Engineering a nanobody against a putative Sphingobacterium acetyltransferase

The starting design was a 118-residue nanobody that met its target, a putative acetyltransferase from Sphingobacterium, with all three CDR loops and part of its framework. All structures and binding outcomes here were computed, and none was measured in an assay.

Target: MEKITFRFGTLHDIVSLQELFVGTIKSICIQDYSAEQVAVWSSGSENMQRWTQVLTEQYVLIAVLNNSIVGFCTLAEGRYIDLFFVHKDYQGQKIASQLYQYIEAEARRQNTDRLTADVSKTAKPFFIKMGFTTVKEQEVILKDVAFINYKMVKAITPNQNSACFGL

Starting design: QVQLQESGGGLVQPGGSLRLSCIASGRTFQILAMGWFRQVPGKERTFVSGIDSFGKKTYYVNSVKGRFTISRDRAKNTVYLQMNSLKPEDTAVYYCAAKLLSEEEPYWGQGTQVTVSS

Predicted structure:
């Protein structure tokens, strides 16, 4: 069995992450969103300023299997889960759970007591399984197309020992 | 692997200032945090200050808050410790440290001596 490994993302990963983002939305989210919604949401891959900002400012964790990127997630400011995607062909292999465990550990290391996320209909069951609760259902308008997603939160216990080194 | 090289230590009178630098090389893309520890002979290394690779958080032991400032230049893989209002009790060897993803122990530099004498 090949083992999943994890590394940080860099600017050199932008194209690969954009491809995974688009591929996951178009193949998996169609169960919960219309074709128009999927097209608009996946067009977010074209915003190079946003992707550059994510890769330079956020905790970006990439899951790798057989030298291929199979998932990634990002944490902004130690508290906000911004992006969370697992490749369409690798669903059900615990990649999402492992990515989440790293995200939560990083938030605790940054002395955070509450994680937040704006979660798609598609991802909501996973976040509930990870212990998030829904604060509200919300409507987001992107390019004149309405989307339903969910503001979700999870209380966590910060790591207050040894500050950022965990010693 | 990651290699850390400190510089900027020296001898200074109480109330003086020094700026420490630490440049990281090697697999620097795996670094979660960088920072500084210090050690007085015969005692354990103790945490001084740290900065996260991602996010804006900095960390300080209480005894240096308001006197020391940590900063990072991501393009140069360099961390700085500006030490102001130095006291004799700040005398120690200062070690740069880097915490890497999935590794339990930090990587250490070789240390730079800071001596504050009246």
């Amino acid at each position: 069995m090949e083992k999943i490994t994890f590394r940080f993302g860099t600017l050199h990963d932008i194209v690969s992450l954009q491809e995974l983002f688009v591929g996951t939305i178009k193949s998996i989210c169609i169960q919960d969103y219309s074709a128009e919604q999927v097209a608009v949401w996946s067009s977010g891959s074209e915003n190079m300023q946003r992707w550059t900002q994510v890769l330079t400012e956020q905790y970006v964790l990439i899951a790798v299997l057989n030298n291929s990127i199979v998932g990634f997630c990002t944490l902004a400011e130690g508290r906000y889960i911004d992006l969370f995607f697992v490749h369409k062909d690798y669903q059900g292999q615990k990649i999402a759970s492992q990515l989440y465990q790293y995200i939560e550990a990083e938030a605790r290391r940054q002395n955070t007591d509450r994680l937040t996320a704006d979660v798609s209909k598609t991802a909501k069951p996973f976040f509930i399984k990870m212990g998030f609760t829904t604060v509200k259902e919300q409507e987001v308008i992107l390019k004149d197309v309405a989307f339903i997603n969910y503001k979700m939160v999870k209380a966590i216990t910060p790591n207050q020992n040894s500050a950022c080194f965990g010693l | 692997q990651v290699q850390l090289q400190e510089s900027g230590g020296g001898l200074v009178q109480p109330g003086g200032s020094l700026r420490l630098s630490c440049i990281a090389s090697g697999r620097t893309f795996q670094i979660l945090a960088m920072g500084w520890f210090r050690q007085v002979p015969g005692k354990e290394r103790t945490f001084v200050s740290g900065i996260d690779s991602f996010g804006k958080k900095t960390y300080y032991v209480n005894s240096v808050k308001g006197r020391f400032t940590i900063s990072r230049d991501r393009a140069k893989n360099t961390v700085y410790l500006q030490m102001n209002s130095l006291k004799p009790e700040d005398t120690a060897v200062y070690y740069c440290a880097a915490k890497l993803l999935s590794e339990e122990e930090p990587y250490w530099g070789q240390g730079t001596q800071v001596t504050v004498s009246s």

Numbering is sequential along each chain, and residues are the binder's unless assigned to the target. L32, F54 and L101 gathered around target F8, while F37, F47, A97 and K99 enclosed target F165. Between these patches, D52 formed a salt bridge with R109 on a target helix.

1. A98V enlarged a CDR3 residue that only grazed target F165. Predicted affinity stayed about level with the starting design, which was retained. Valine made similarly scant contact, so its extra bulk apparently added little.

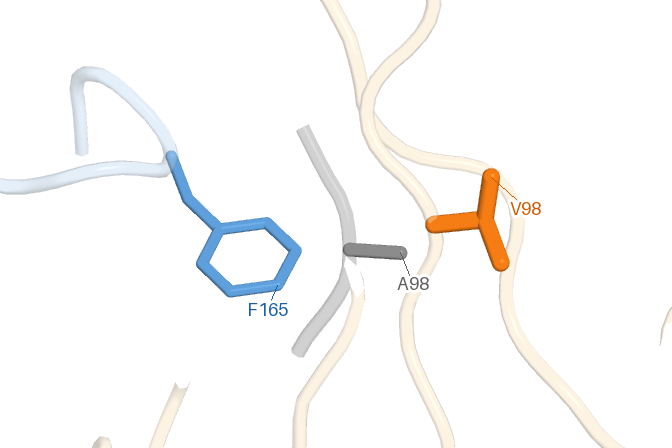
A98V beside target F165, with the old side chain gray, the new one orange and target residues blue. Here and below, any dashes link polar atoms that lie close in one sampled model; the text follows the consensus of the predictions, so the two can differ.

2. A33I+S102D changed a CDR1 alanine resting on target C164 and a CDR3 serine hydrogen-bonded to target Y102. Modelled in the complex, this variant seemed a stronger binder and became the best design so far. I33 also reached target F165, and D102 added packing to its hydrogen bond. Either may have helped.

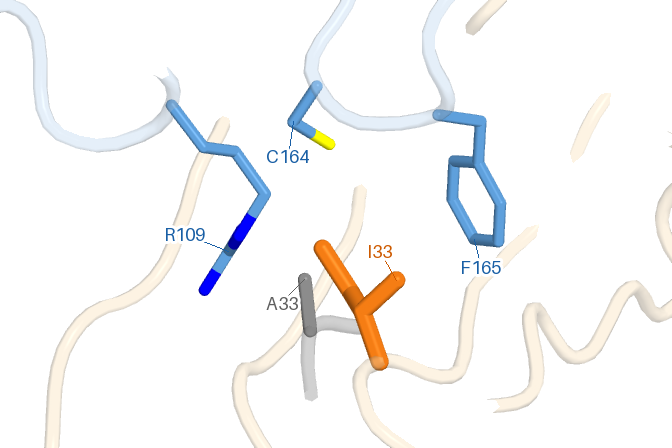
A33I with target R109, C164 and F165.

3. Consider F29D, at a CDR1 position that lay against target R7 and shared a backbone hydrogen bond with target F8. Predicted affinity rose, and the mutation was kept. Both contacts persisted. A negative charge may have suited the nearby arginine, although no salt bridge appeared.

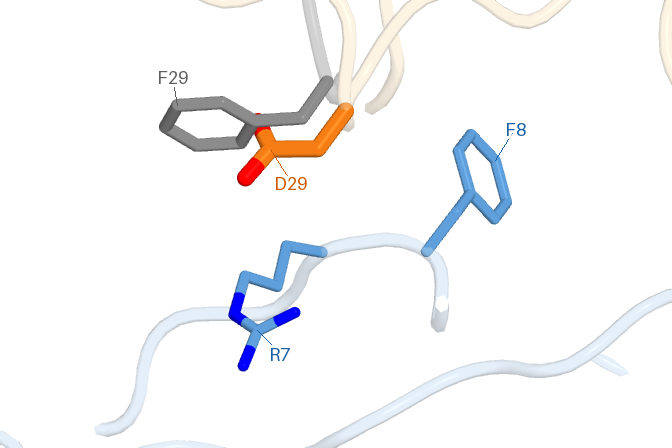
F29D with target R7 and F8.

4. D29F+D52R+K56R+D102S restored the original residues facing target R7 and Y102, reversed the charge paired with target R109, and altered a CDR2 lysine lacking steady contacts. In simulations, the variant bound far less favorably and was discarded. No reliable pose emerged, but repulsion between R52 and target R109 was one plausible cause.

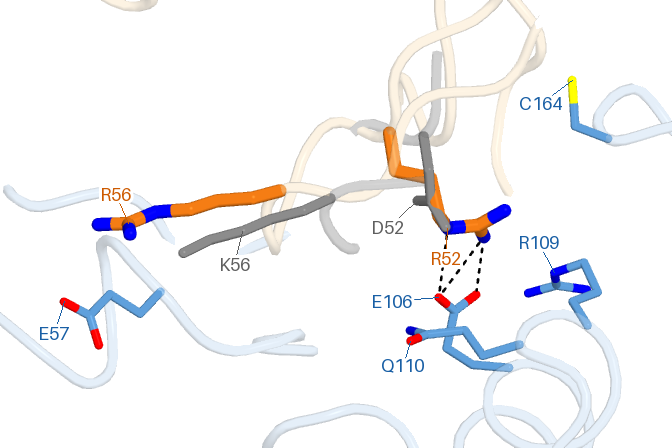
D52R+K56R with target E57, E106, R109 and Q110.

5. Q30G+I33E+D52N+D102L replaced Q30, hydrogen-bonded to the backbone of target F6; I33, lying on target R109, C164 and F165; and the aspartates bonded to target R109 and Y102. The predicted effect was strongly detrimental, so none was kept. E33 gained a salt bridge to target R109, but the other three positions lost their polar bonds, which perhaps outweighed it.

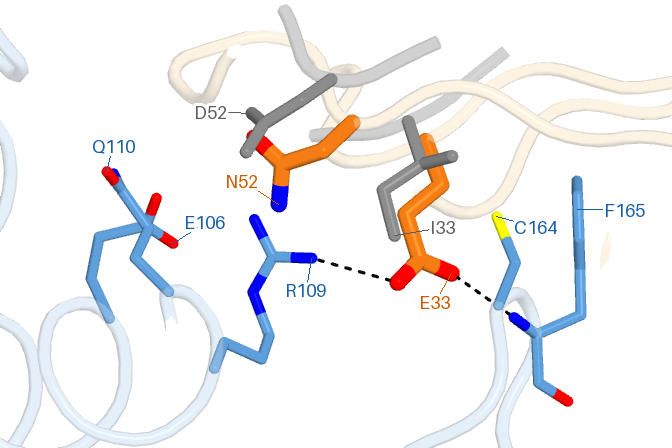
I33E+D52N with target E106, R109, C164 and F165.

6. I31Y+G35Y+Y59R+L101S changed two residues that skimmed target F8 and F165, a tyrosine on target C164, and a leucine nestled among target F6, F8 and Y102. Predicted affinity sank far below the best design so far, which stood. The variant could not be placed reliably, so crowding and lost hydrophobic packing were only conjectures.

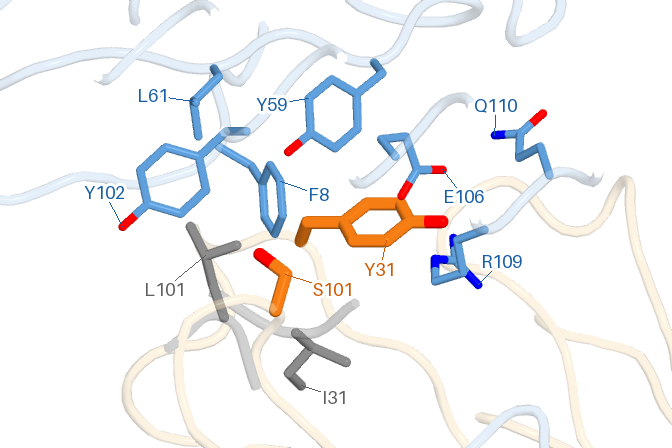
L101S+I31Y laid onto the earlier design's pose, with target F8, L61 and Y102.

7. Q30F+K57M replaced side chains in CDR1 and CDR2 that hydrogen-bonded to the target backbone at F6 and Q110. The modelled variant seemed a much weaker binder and was dropped. Its pose was uncertain, though neither new side chain could have donated those bonds.

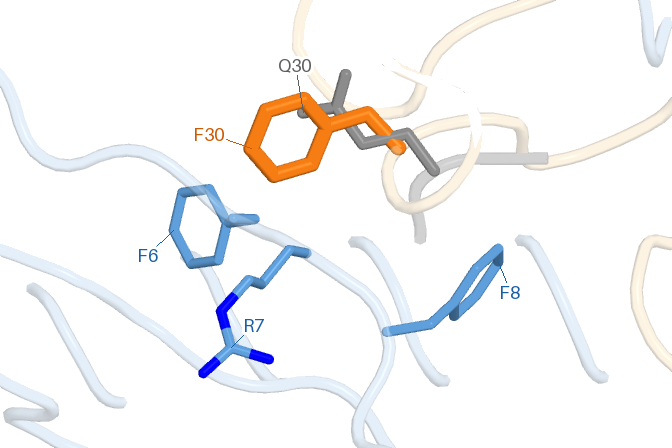
Q30F with target F6, R7 and F8.

8. Consider D29Q+Q30K, at two residues lining the target strand from F6 to F8. Predicted affinity was lowered, and neither mutation was kept. Both new residues merely brushed target F8. Repulsion between K30 and target R7 may have loosened the loop.

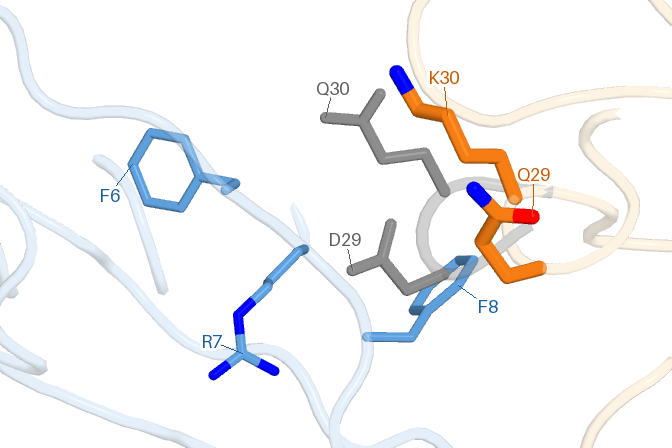
D29Q+Q30K with target F6, R7 and F8.

9. L32A+L101M changed two leucines on target F8, the first also touching target R109. In simulations, the variant bound far less favorably and was set aside. M101 packed broadly, but A32 hardly reached the target, and the D52 salt bridge and D102 hydrogen bond disappeared. A gap at position 32 may have unsettled the interface.

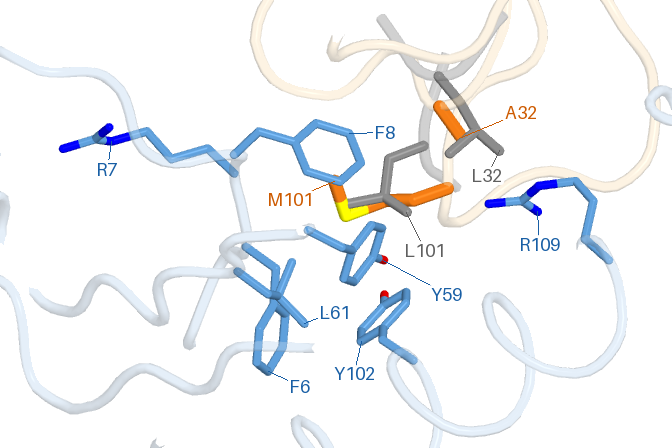
L32A+L101M with target F6, F8, Y102 and R109.

10. D29F+D52L replaced the aspartate beside target R7 and the one that bridged target R109 while lying near the like-charged target E106. Essentially no effect on affinity was predicted, and the design stayed unchanged. F29 lost its hold on the strand, while L52 lay against target R109 and Q110. Relief of repulsion may have offset the lost bonds.

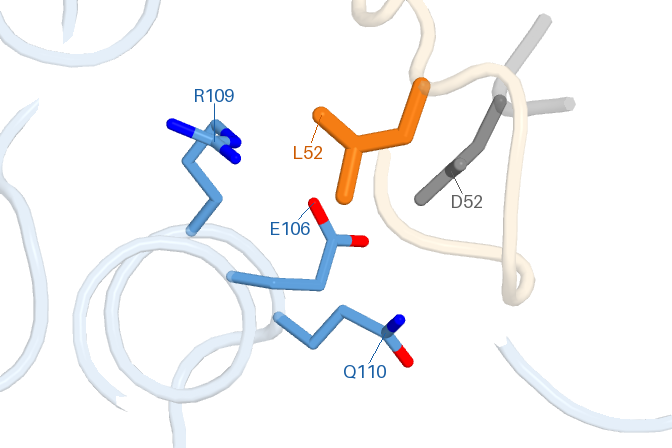
D52L with target E106, R109 and Q110.

11. D29A+L32H altered CDR1 residues that together contacted target R7, F8 and R109. Predicted affinity fell far below the best design so far, and the variant was abandoned. Without a dependable pose, contacts could not explain the loss.

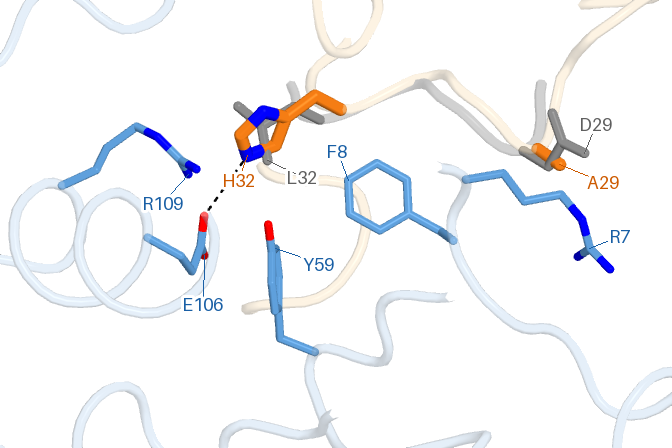
D29A+L32H with target R7, F8 and R109.

12. D29V+F54L+K57L+A98L changed residues that respectively touched target R7, lay on target F8 and Y59, bonded to target Q110, and grazed target F165. The modelled variant seemed a much weaker binder and was not kept. L54 met only target Q58, and the D52 salt bridge and the hydrogen bonds from positions 57 and 102 were lost. Reduced aromatic packing may have contributed.

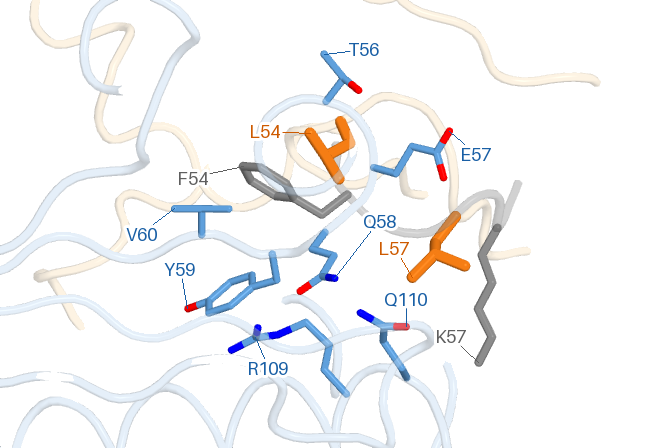
F54L+K57L with target Q58, Y59 and Q110.

13. Consider Q30L+I33E+D52L+D102Q, at positions that engaged target F6, F165, R109 and Y102, respectively. Predicted affinity was raised, and all four were carried forward. L30 rested on target R7, and Q102 preserved the hydrogen bond to target Y102. E33 bonded to the backbone of target F165 and took over the salt bridge to target R109, against which L52 packed. Since variant 5 also contained I33E, the accompanying residues apparently made the difference.

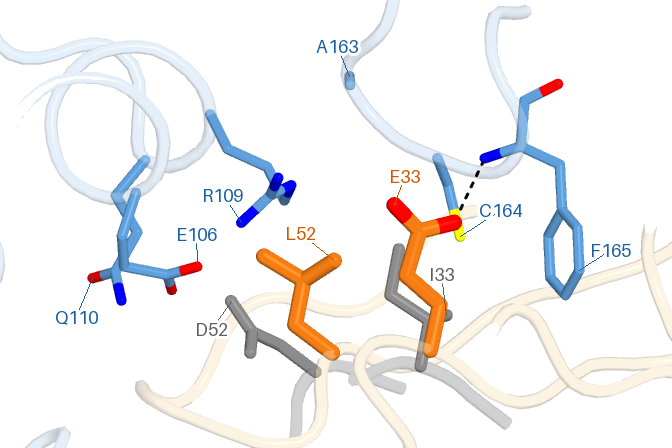
I33E+D52L with target E106, R109, C164 and F165.

14. D29S+F54M+Y59T+L101V changed the aspartate beside target R7, two hydrophobic residues around target F8, and the tyrosine on target A163 and C164. In simulations, the variant bound far less favorably and was discarded. Its placement was unresolved, but trimming several side chains plausibly removed too much packing.

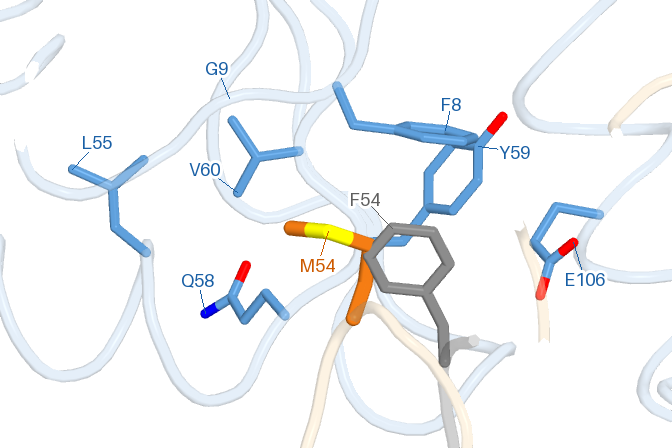
F54M with target F8, Q58 and Y59.

15. F54W+K57Y+A97S+Q102W introduced large aromatics at positions that touched target F8, skimmed target Q110 and bonded to target Y102, and made a contact with target F165 polar. The expected effect was strongly detrimental, so none was kept. No trustworthy pose was available to show whether crowding was responsible.

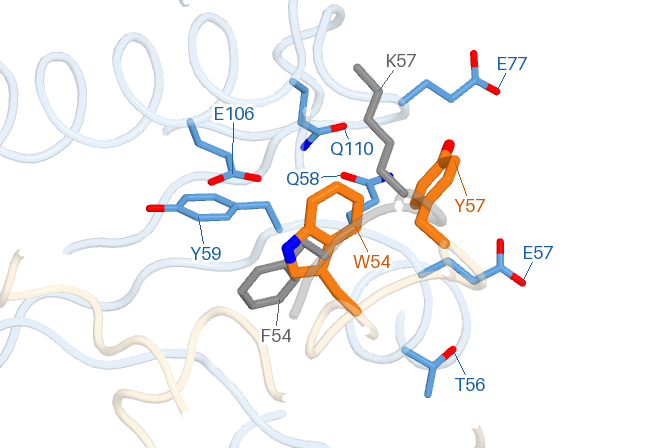
F54W+K57Y with target Q58, Y59 and Q110.

16. L30N replaced the leucine resting on target R7. Predicted affinity sank below the best design so far, and leucine stayed. N30 gained a hydrogen bond to the backbone of target F8, but D29 lost its own, and E33 lost its bond to target F165. The new bond probably came at the expense of the loop's fit.

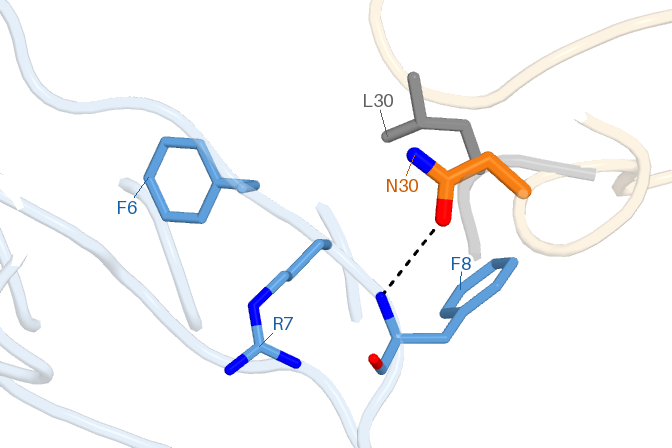
L30N with target F6, R7 and F8.

17. L32N replaced the leucine lying against target F8 and R109. Modelled in the complex, the variant seemed a stronger binder and was kept. N32 still contacted target F8 and added side-chain and backbone hydrogen bonds with target R109. Being close to leucine in size, asparagine likely preserved packing while better suiting the arginine.

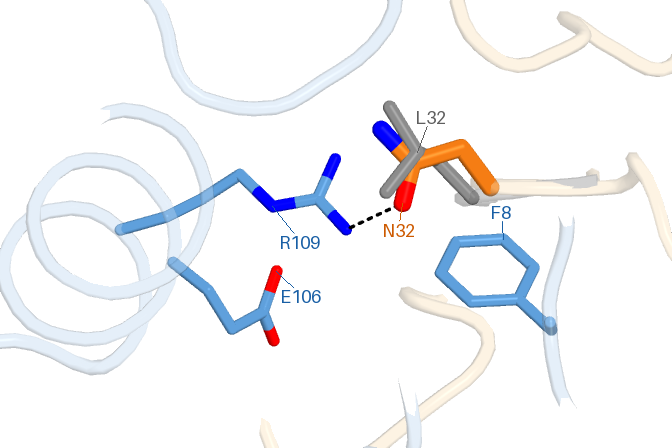
L32N with target F8, E106 and R109.

The best design overall was variant 17, carrying F29D+Q30L+L32N+A33E+D52L+S102Q relative to the start. It was predicted to bind far better than the starting design, with a confidently modelled interface.

Final design: QVQLQESGGGLVQPGGSLRLSCIASGRTDLINEMGWFRQVPGKERTFVSGILSFGKKTYYVNSVKGRFTISRDRAKNTVYLQMNSLKPEDTAVYYCAAKLLQEEEPYWGQGTQVTVSS

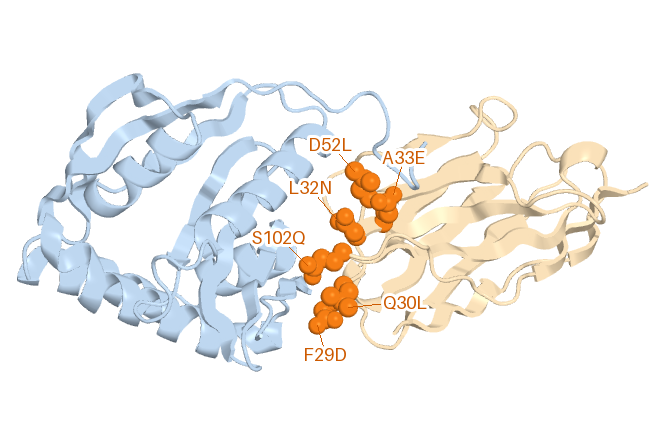
The final complex, with the target pale blue, the binder pale orange and side chains that differ from the start as orange spheres.

The predictions favored hydrophobic cover for two aromatic patches: F54 and L101 around target F8, and F37, A97, P106 and the aliphatic part of K99 around target F165. At target R109 they favored a hydrogen-bonding N32, an acidic E33 and a nonpolar L52, which avoided placing a negative charge near target E106. An acidic D29 and a nonpolar L30 suited the strand at target R7, and a polar residue at 102 suited target Y102. Of these preferences, only D29, L30 and N32 were isolated by single mutations.

The predictions disfavored trading the existing hydrogen bonds of CDR1 for a new one at position 30. Variants that shrank positions 32 or 101, replaced F54, or put positive charge at 30 or 52 also fared worse, although each carried other mutations that may have shared the responsibility.